Substitutions in a minibinder against a bacterial GAF domain-containing protein

The target is a bacterial GAF domain-containing protein: MDKGKKEGRYLRLCAQIEDLLVKSPDQTARMSTIAAVLIHKMEYFFWCGFYRVDGQRLIVGPYQGPPACQILEGRGVCLAAVQQNQTIVVPDVHQFPGHIACDSRSLSEIVVPVRNTKGEVIAVLDVDSKEKNSFDETDAHYLEKIVALLKD

The starting minibinder is: QPPPLTEEQRRALKYAVPYLFALAGNPDEETLAELAEKKLPPERARLVRQHPRELIERYRAEQAANKRRRRQ

A model of the two together, with the target as the first chain:
């Protein structure tokens, strides 16, 4: 997608999501709304959802797309994003050591930390595409702004 | 000497370098550059090859800032 076109779409999505979340009463509703809007509007989003931090593992939260792994533990990019407390862009998921393929159609991925008010990672937003190299710094920037709306 | 990274290039690499560290743990300059050539698109890999020390330093600084944020 053209960089200018992608950025314009994200600007509209951020505004739309802010409006929708104003009346959303809890984090489950907010996460569900975010996932639903993103998967509907971004044609290259194959899977979009949240994993919640539970000790040293991640448990699936609200999501859109094919059935997902219920628990992530050991190794993987979602756990790496929690450990680094940073967004990670993965050009090719099959080149990541210890990758667990929840769905073999996923080829690239972006993982964005969701933080509480103390800056601790409490969840990640995980987005997968069926094409390699689908995600870049524009996705990262705007997805970070979107998940920041969950900081309450 | 290679030209300095532009701000746009720094933003792009901010999100690519953590992936390389997830792959290799604590790579040195040459390991980071070799890994980038294997795992990243060519334009990004070229930039890592040209600026590996700066990118390691920036990654380390971001990790230190993240630790301070967690403690606040």
């Amino acid at each position: 997608m053209d960089k200018g076109k992608k950025e314009g779409r994200y600007l509209r999505l951020c505004a739309q999501i802010e409006d929708l979340l104003v009346k959303s009463p809890d984090q489950t509703a907010r996460m569900s709304t975010i996932a639903a809007v993103l998967i509907h509007k971004m044609e290259y989003f194959f899977w979009c959802g949240f994993y919640r931090v539970d000790g040293q593992r991640l448990i699936v939260g609200p999501y859109q797309g094919p059935p997902a792994c219920q628990i992530l533990e050991g190794r993987g990019v979602c756990l790496a994003a929690v450990q680094q407390n940073q967004t990670i862009v993965v050009p090719d998921v099959h080149q990541f050591p210890g990758h667990i393929a929840c769905d073999s159609r996923s080829l690239s991925e972006i993982v964005v930390p969701v933080r509480n008010t103390k800056g601790e990672v409490i969840a990640v937003l995980d987005v997968d595409s069926k094409e390699k190299n689908s995600f870049d710094e524009t996705d990262a920037h705007y997805l970070e702004k979107i998940v920041a709306l969950l900081k309450d | 000497q290679p030209p300095p990274l532009t701000e746009e290039q720094r933003r792009a690499l901010k999100y690519a370098v953590p992936y390389l560290f997830a792959l290799a743990g604590n790579p040195d300059e040459e390991t980071l550059a070799e890994l980038a050539e294997k795992k990243l698109p060519p334009e990004r890999a070229r930039l890592v090859r040209q600026h590996p020390r700066e990118l390691i330093e920036r990654y380390r600084a971001e990790q230190a800032a993240n630790k301070r944020r967690r403690r606040q």

All structures and outcomes described here come from computation rather than measurement.

Mutant Pro18Tyr + Lys39Phe registers a rise in predicted affinity and becomes the parent. In the binder's first helix, Pro18 makes a backbone hydrogen bond to target Gln84, whereas Tyr18 lies against target Gln86 and hydrogen-bonds to it. In the second helix, Phe39 gives up the lysine's bond to the backbone of target Gln95. The tyrosine seems the likelier source of the gain, but neither substitution is tested alone.

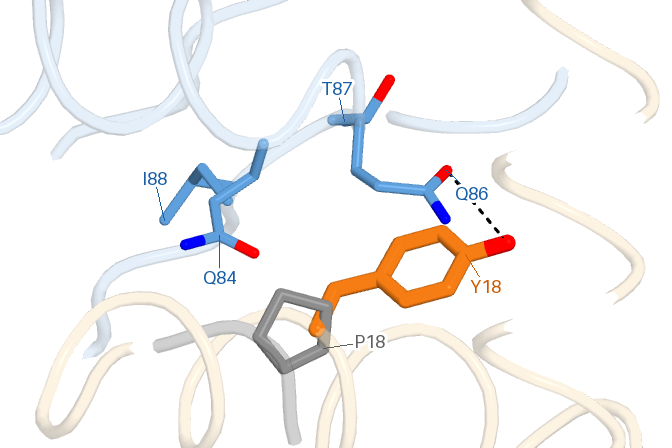
Pro18Tyr beside target Gln84 and Gln86, with the old side chain gray, the new one orange and target residues blue. Only one of the repeated predictions is pictured each time, with dashes for its possible hydrogen bonds; the discussion ignores those that don't recur across predictions.

The predicted interaction of Ala22Leu + Phe39Glu with the target suffers badly, and the parent is kept. Binder Ala22 sits against target Ile88 and Phe96, where leucine may be too bulky, while position 39 only grazes target Gln95. The mutant cannot be placed reliably, so crowding remains an inference.

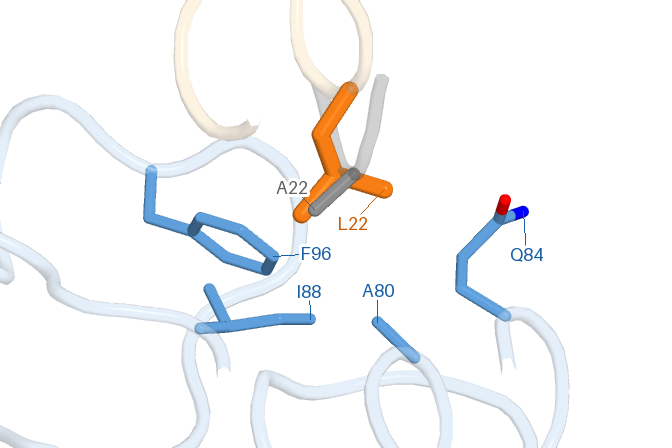
Ala22Leu among target Ala80, Gln84, Ile88 and Phe96.

For Phe21Thr + Arg70His, modelled binding strength holds roughly level, and the parent stays. Thr21 rests more closely on target Gln84 than the phenylalanine does, and position 70 remains peripheral. New backbone hydrogen bonds from binder Tyr18 and Ala22 to target Gln84 may offset those lost by Tyr59, Gln63 and Asn66 in the binder's third helix.

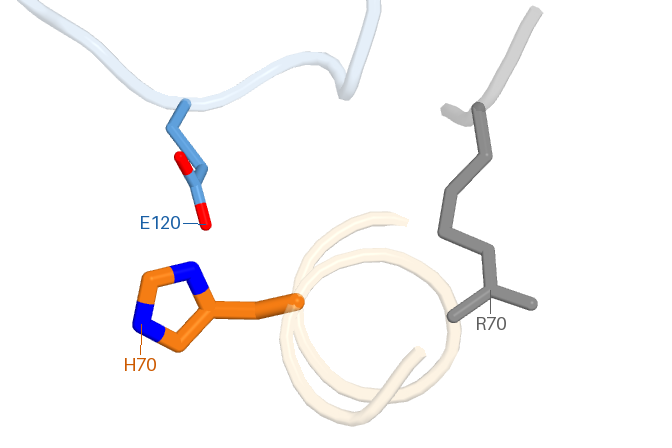
Arg70His near target Glu120, with the parent laid onto the mutant's pose.

Between the parent and Glu62His + Gln63Asn, the better predicted binder is the parent by far. Either residue at position 62 only brushes target Gln86. Asn63, a methylene shorter than glutamine, loses the hydrogen bond to the backbone of target Gln84, which may loosen the third helix's hold in this parent.

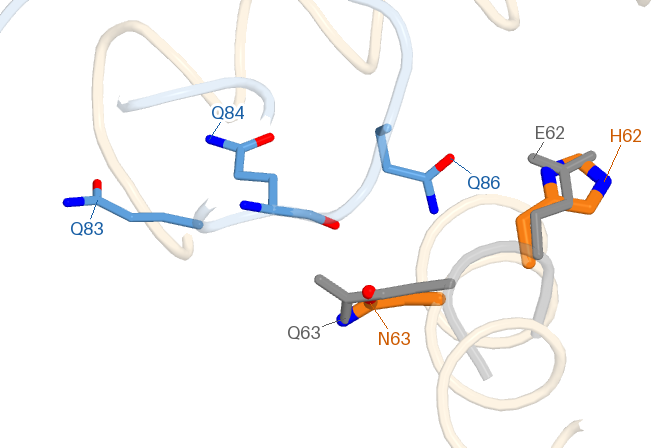
Glu62His + Gln63Asn near target Gln83, Gln84 and Gln86.

In predicted binding, Tyr59Asn + Ala64Glu + Lys67Asn improves on the parent and replaces it. The smaller Asn59 drops the tyrosine's hydrogen bond to target Gln84 and bonds to target Gln86, while Glu64 and Asn67 make no lasting contact. Binder Tyr18 and Ala22 gain backbone hydrogen bonds to target Gln84, although Tyr18 loses its bond to Gln86 and binder Gln63 its bond to Gln84. Less bulk at position 59 may let the first helix settle, but the substitutions are not separated.

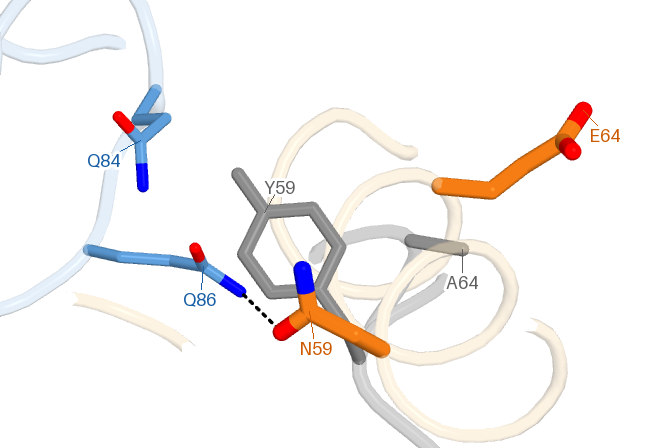
Tyr59Asn + Ala64Glu with target Gln84 and Gln86.

Mutant Arg44Tyr + Arg69Val registers a fall in predicted affinity and is set aside. Arg44, in the third helix, forms a salt bridge with target Glu137, whereas neutral Tyr44 finds no stable partner. Position 69 is marginal before and after, so the lost charge pair is the more plausible cause.

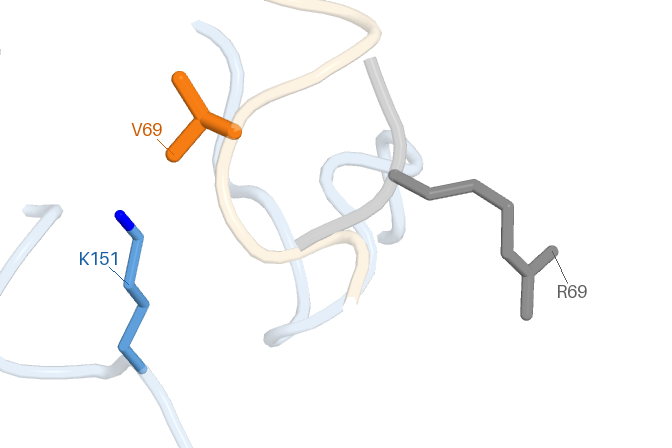
Arg69Val with target Lys151, the parent laid onto the mutant's pose.

The modelled interaction between the target and Ala22Val + Glu62Phe suffers greatly. Val22 still meets target Ile88 and Phe96 but loses the backbone hydrogen bond to target Gln84, and Phe62 now leans on target Gln86. The binder shifts, and its Asn59 no longer bonds to Gln86. Either the branched valine or the new ring could be displacing it.

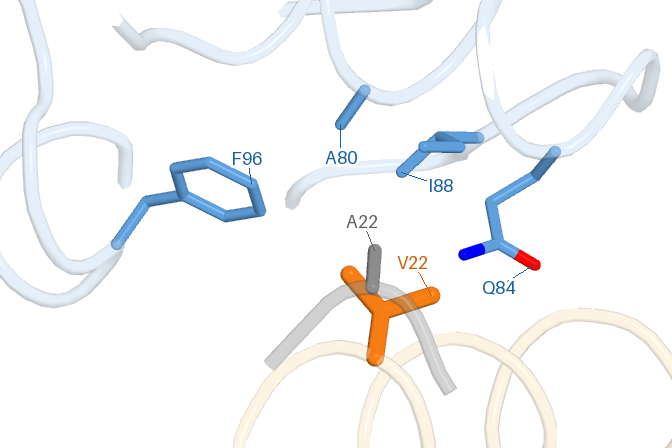
Ala22Val among target Ala80, Gln84, Ile88 and Phe96.

For Phe21Asn + Pro52Ala, predicted binding strength grows, and this mutant becomes the parent. Asn21 settles against target Gln84, which Phe21 scarcely reaches, and a small amide plausibly suits that polar neighbor. Position 52 has no persistent target contact, but replacing a proline within the third helix could help indirectly, so the credit cannot be assigned.

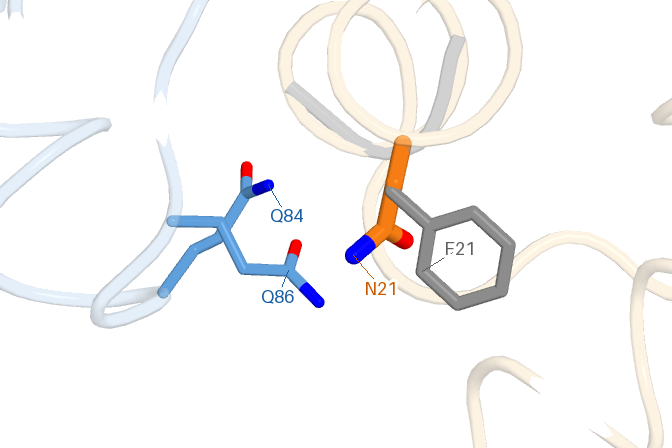
Phe21Asn beside target Gln84 and Gln86.

Of the parent and Val17Ile + Tyr18Gly, the parent is expected to bind far better. Position 17 stays out of the interface. Gly18 preserves the backbone hydrogen bond to target Gln84 but has no side chain to cover target Gln86 and Thr87, and glycine also tends to destabilize helices. The backbone bond alone appears insufficient.

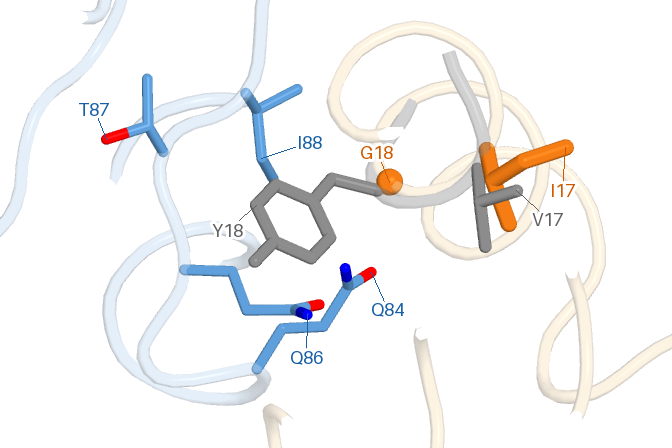
Val17Ile + Tyr18Gly with target Gln84, Gln86 and Thr87.

In modelled binding, Tyr15Phe + Ala22Thr is a long step backward. Phe15 keeps the ring's contacts with target Thr87, Glu137, Ala140 and Glu144, but lacks the hydroxyl that bonds to Glu144. Thr22 retains the alanine's contacts and also reaches target Ala80. The missing hydroxyl, a branched residue in a tight space, or both may be responsible.

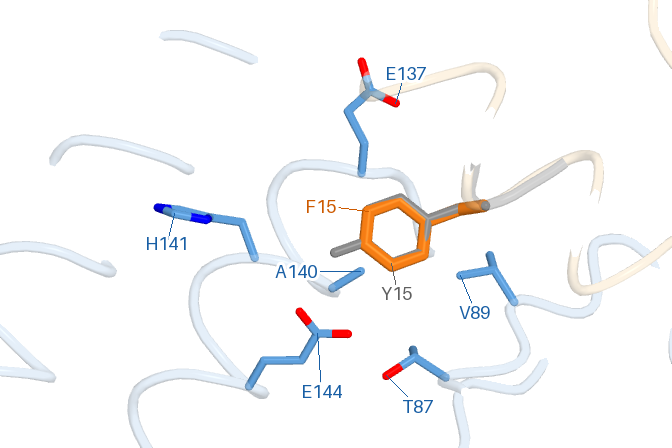
Tyr15Phe among target Thr87, Glu137, Ala140 and Glu144.

Mutant Tyr18Pro + Asn59Tyr, which restores two starting residues, registers a steep fall in predicted affinity. Pro18 touches target Gln86 but not Thr87, and Tyr59 hydrogen-bonds to target Gln84 instead of Gln86. Binder Ala22 loses both its bond to Gln84 and its contact with target Ile88, suggesting that the first helix is less well seated.

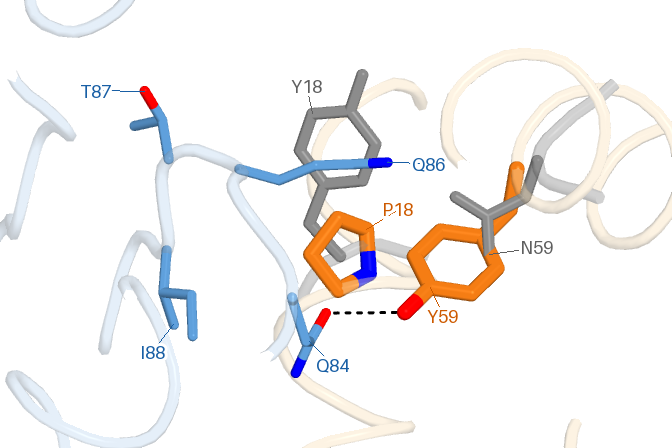
Tyr18Pro + Asn59Tyr with target Gln84, Gln86, Thr87 and Ile88.

The predicted interaction of Arg11Asn + Ala22Ser + Arg70His with the target suffers severely. Ser22 keeps the alanine's contacts, Asn11 loses only glancing ones with target Thr138 and His141, and His70 comes to rest on target Glu120. These changes do not explain so large a loss, although placing a hydroxyl against the target's nonpolar Ile88 and Phe96 could be costly.

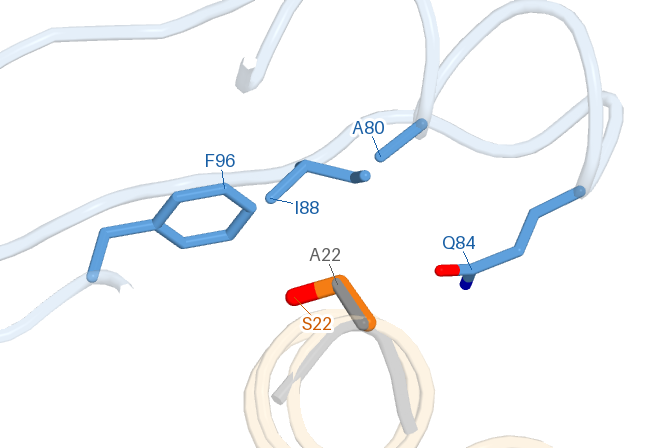
Ala22Ser among target Ala80, Gln84, Ile88 and Phe96.

For Asn21Thr + Phe39Gln, computed binding strength persists almost unchanged, and the parent is retained. Thr21 lies against target Gln84 as the asparagine does, while Gln39 has less contact with target Gln95 than the ring it replaces. Unless opposing effects cancel, both positions tolerate some variation.

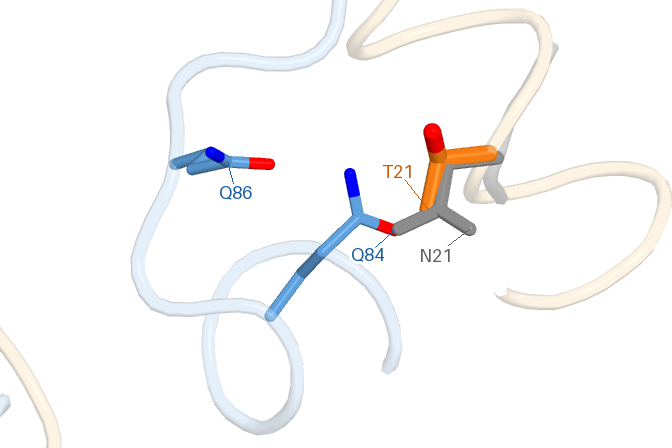
Asn21Thr beside target Gln84 and Gln86.

Between the parent and Tyr18Arg + Asn21Phe, the predictions strongly favor the parent. Arg18 gains a salt bridge with target Glu144 and a hydrogen bond to the backbone of target Thr87, but binder Tyr15 loses its hold on those same residues. Phe21 also draws away from target Gln84. The arginine seems to compete with Tyr15, showing how an attractive new contact can come at a neighbor's expense.

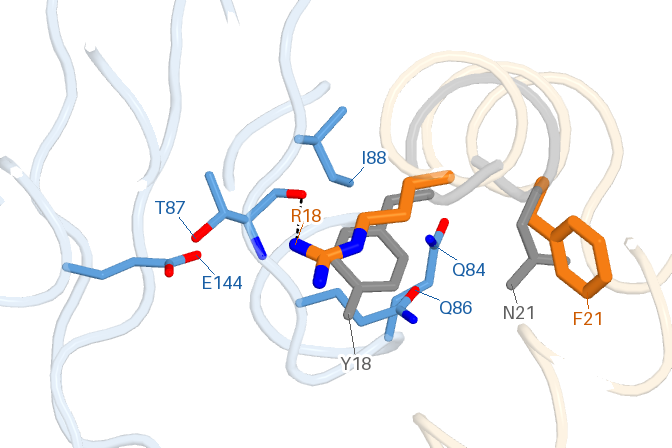
Tyr18Arg + Asn21Phe with target Gln84, Gln86, Thr87 and Glu144.

In predicted binding, Tyr19Leu + Ala22Glu is a major step backward. The parent's Tyr19 covers target Val90 and Pro91, and its Ala22 faces target Ile88 and Phe96. No dependable arrangement emerges for the mutant, but removing an aromatic ring and introducing a charge would both be expected to suit this nonpolar surface poorly.

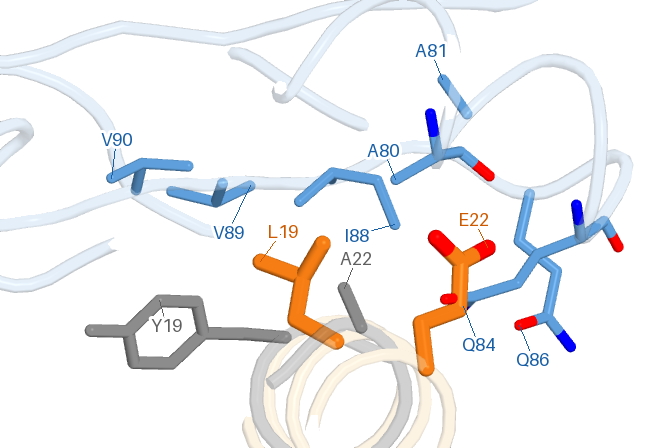
Tyr19Leu + Ala22Glu laid onto the parent's pose, near target Gln84, Ile88 and Val90.

The computed interaction between the target and Tyr18Met + Asn59Tyr suffers heavily. Both new residues touch and hydrogen-bond to target Gln86, yet Met18 does not cover target Thr87, and binder positions 18 and 22 lose their backbone bonds to target Gln84. Ala22 also loses this bond when Tyr59 accompanies Pro18, which hints that the large residue at 59 interferes.

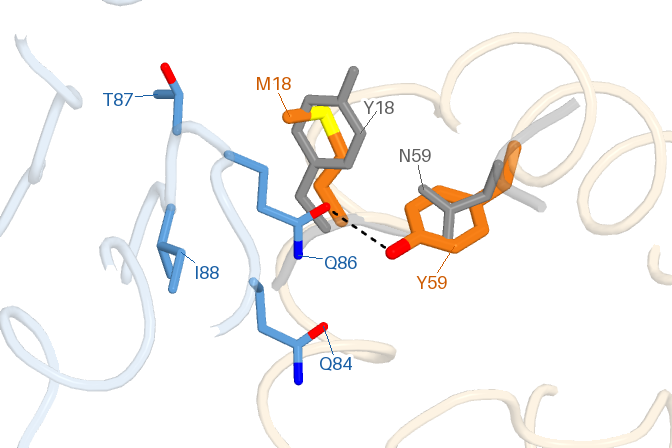
Tyr18Met + Asn59Tyr with target Gln84, Gln86 and Thr87.

Mutant Tyr18Phe + Glu62Met + Gln63Met registers a sharp drop in predicted affinity. Phe18 stays on target Gln86 but loses the contact with target Thr87 and the backbone bond to target Gln84. The methionines, like the polar residues they replace, merely skim the target. The tyrosine hydroxyl may help position the ring, though its effect is not isolated.

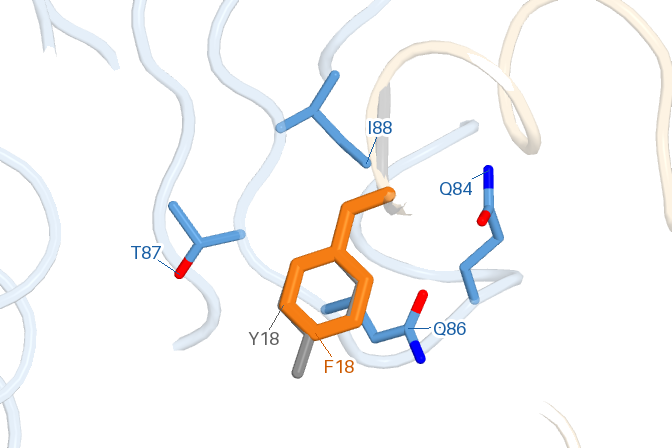
Tyr18Phe beside target Gln84, Gln86 and Thr87.

Of the parent and Glu8Ile + Arg11Glu, the better predicted binder is the parent. Ile8 removes a negative charge close to target Glu137 but forms no regular contact of its own. Glu11 meanwhile replaces a positive charge with a negative one near the same glutamate, which may outweigh that relief, although its contacts are faint.

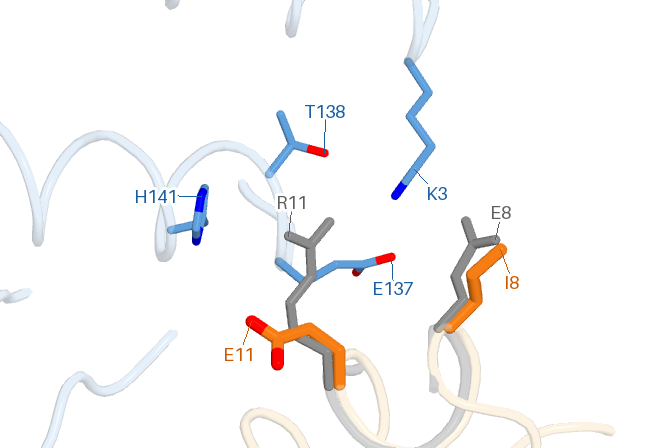
Glu8Ile + Arg11Glu near target Lys3, Glu137, Thr138 and His141.

The best design overall carries Pro18Tyr + Phe21Asn + Lys39Phe + Pro52Ala + Tyr59Asn + Ala64Glu + Lys67Asn. It is predicted to bind far better than the starting design, with a confidently modelled interface, and its sequence is: QPPPLTEEQRRALKYAVYYLNALAGNPDEETLAELAEKFLPPERARLVRQHARELIERNRAEQEANNRRRRQ

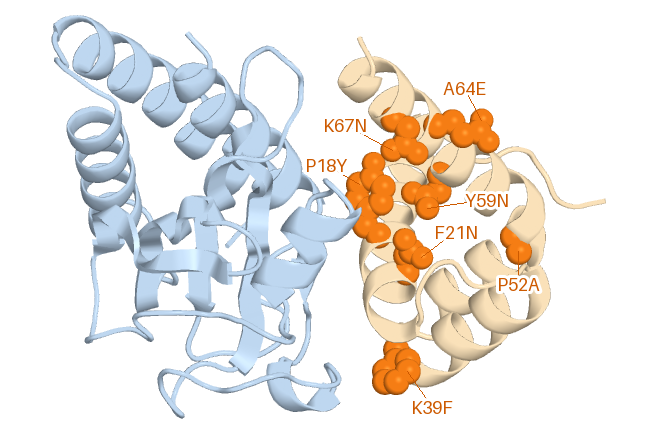
The final complex, with the target pale blue, the binder pale orange and side chains that differ from the start as orange spheres.

Against this target, the predictions favor an interface carried by the binder's first helix. They prefer tyrosine at 15, where it bonds to target Glu144, at 18, where it covers target Gln86 and Thr87, and at 19, over target Val90 and Pro91. Position 22 favors a small, nonpolar alanine against target Ile88 and Phe96, with binder Leu23 also on Phe96 and the backbone at 18 and 22 bonded to target Gln84. Support comes from binder Arg44 paired with target Glu137 and from small polar residues at 21 and 59 beside target Gln84 and Gln86, while position 39 seems more permissive.

The predictions disfavor larger or polar residues at 22, replacement of the first helix's tyrosines, renewed bulk at 59 and loss of positive charge near target Glu137. Because every mutant combines substitutions, each of these preferences remains an inference.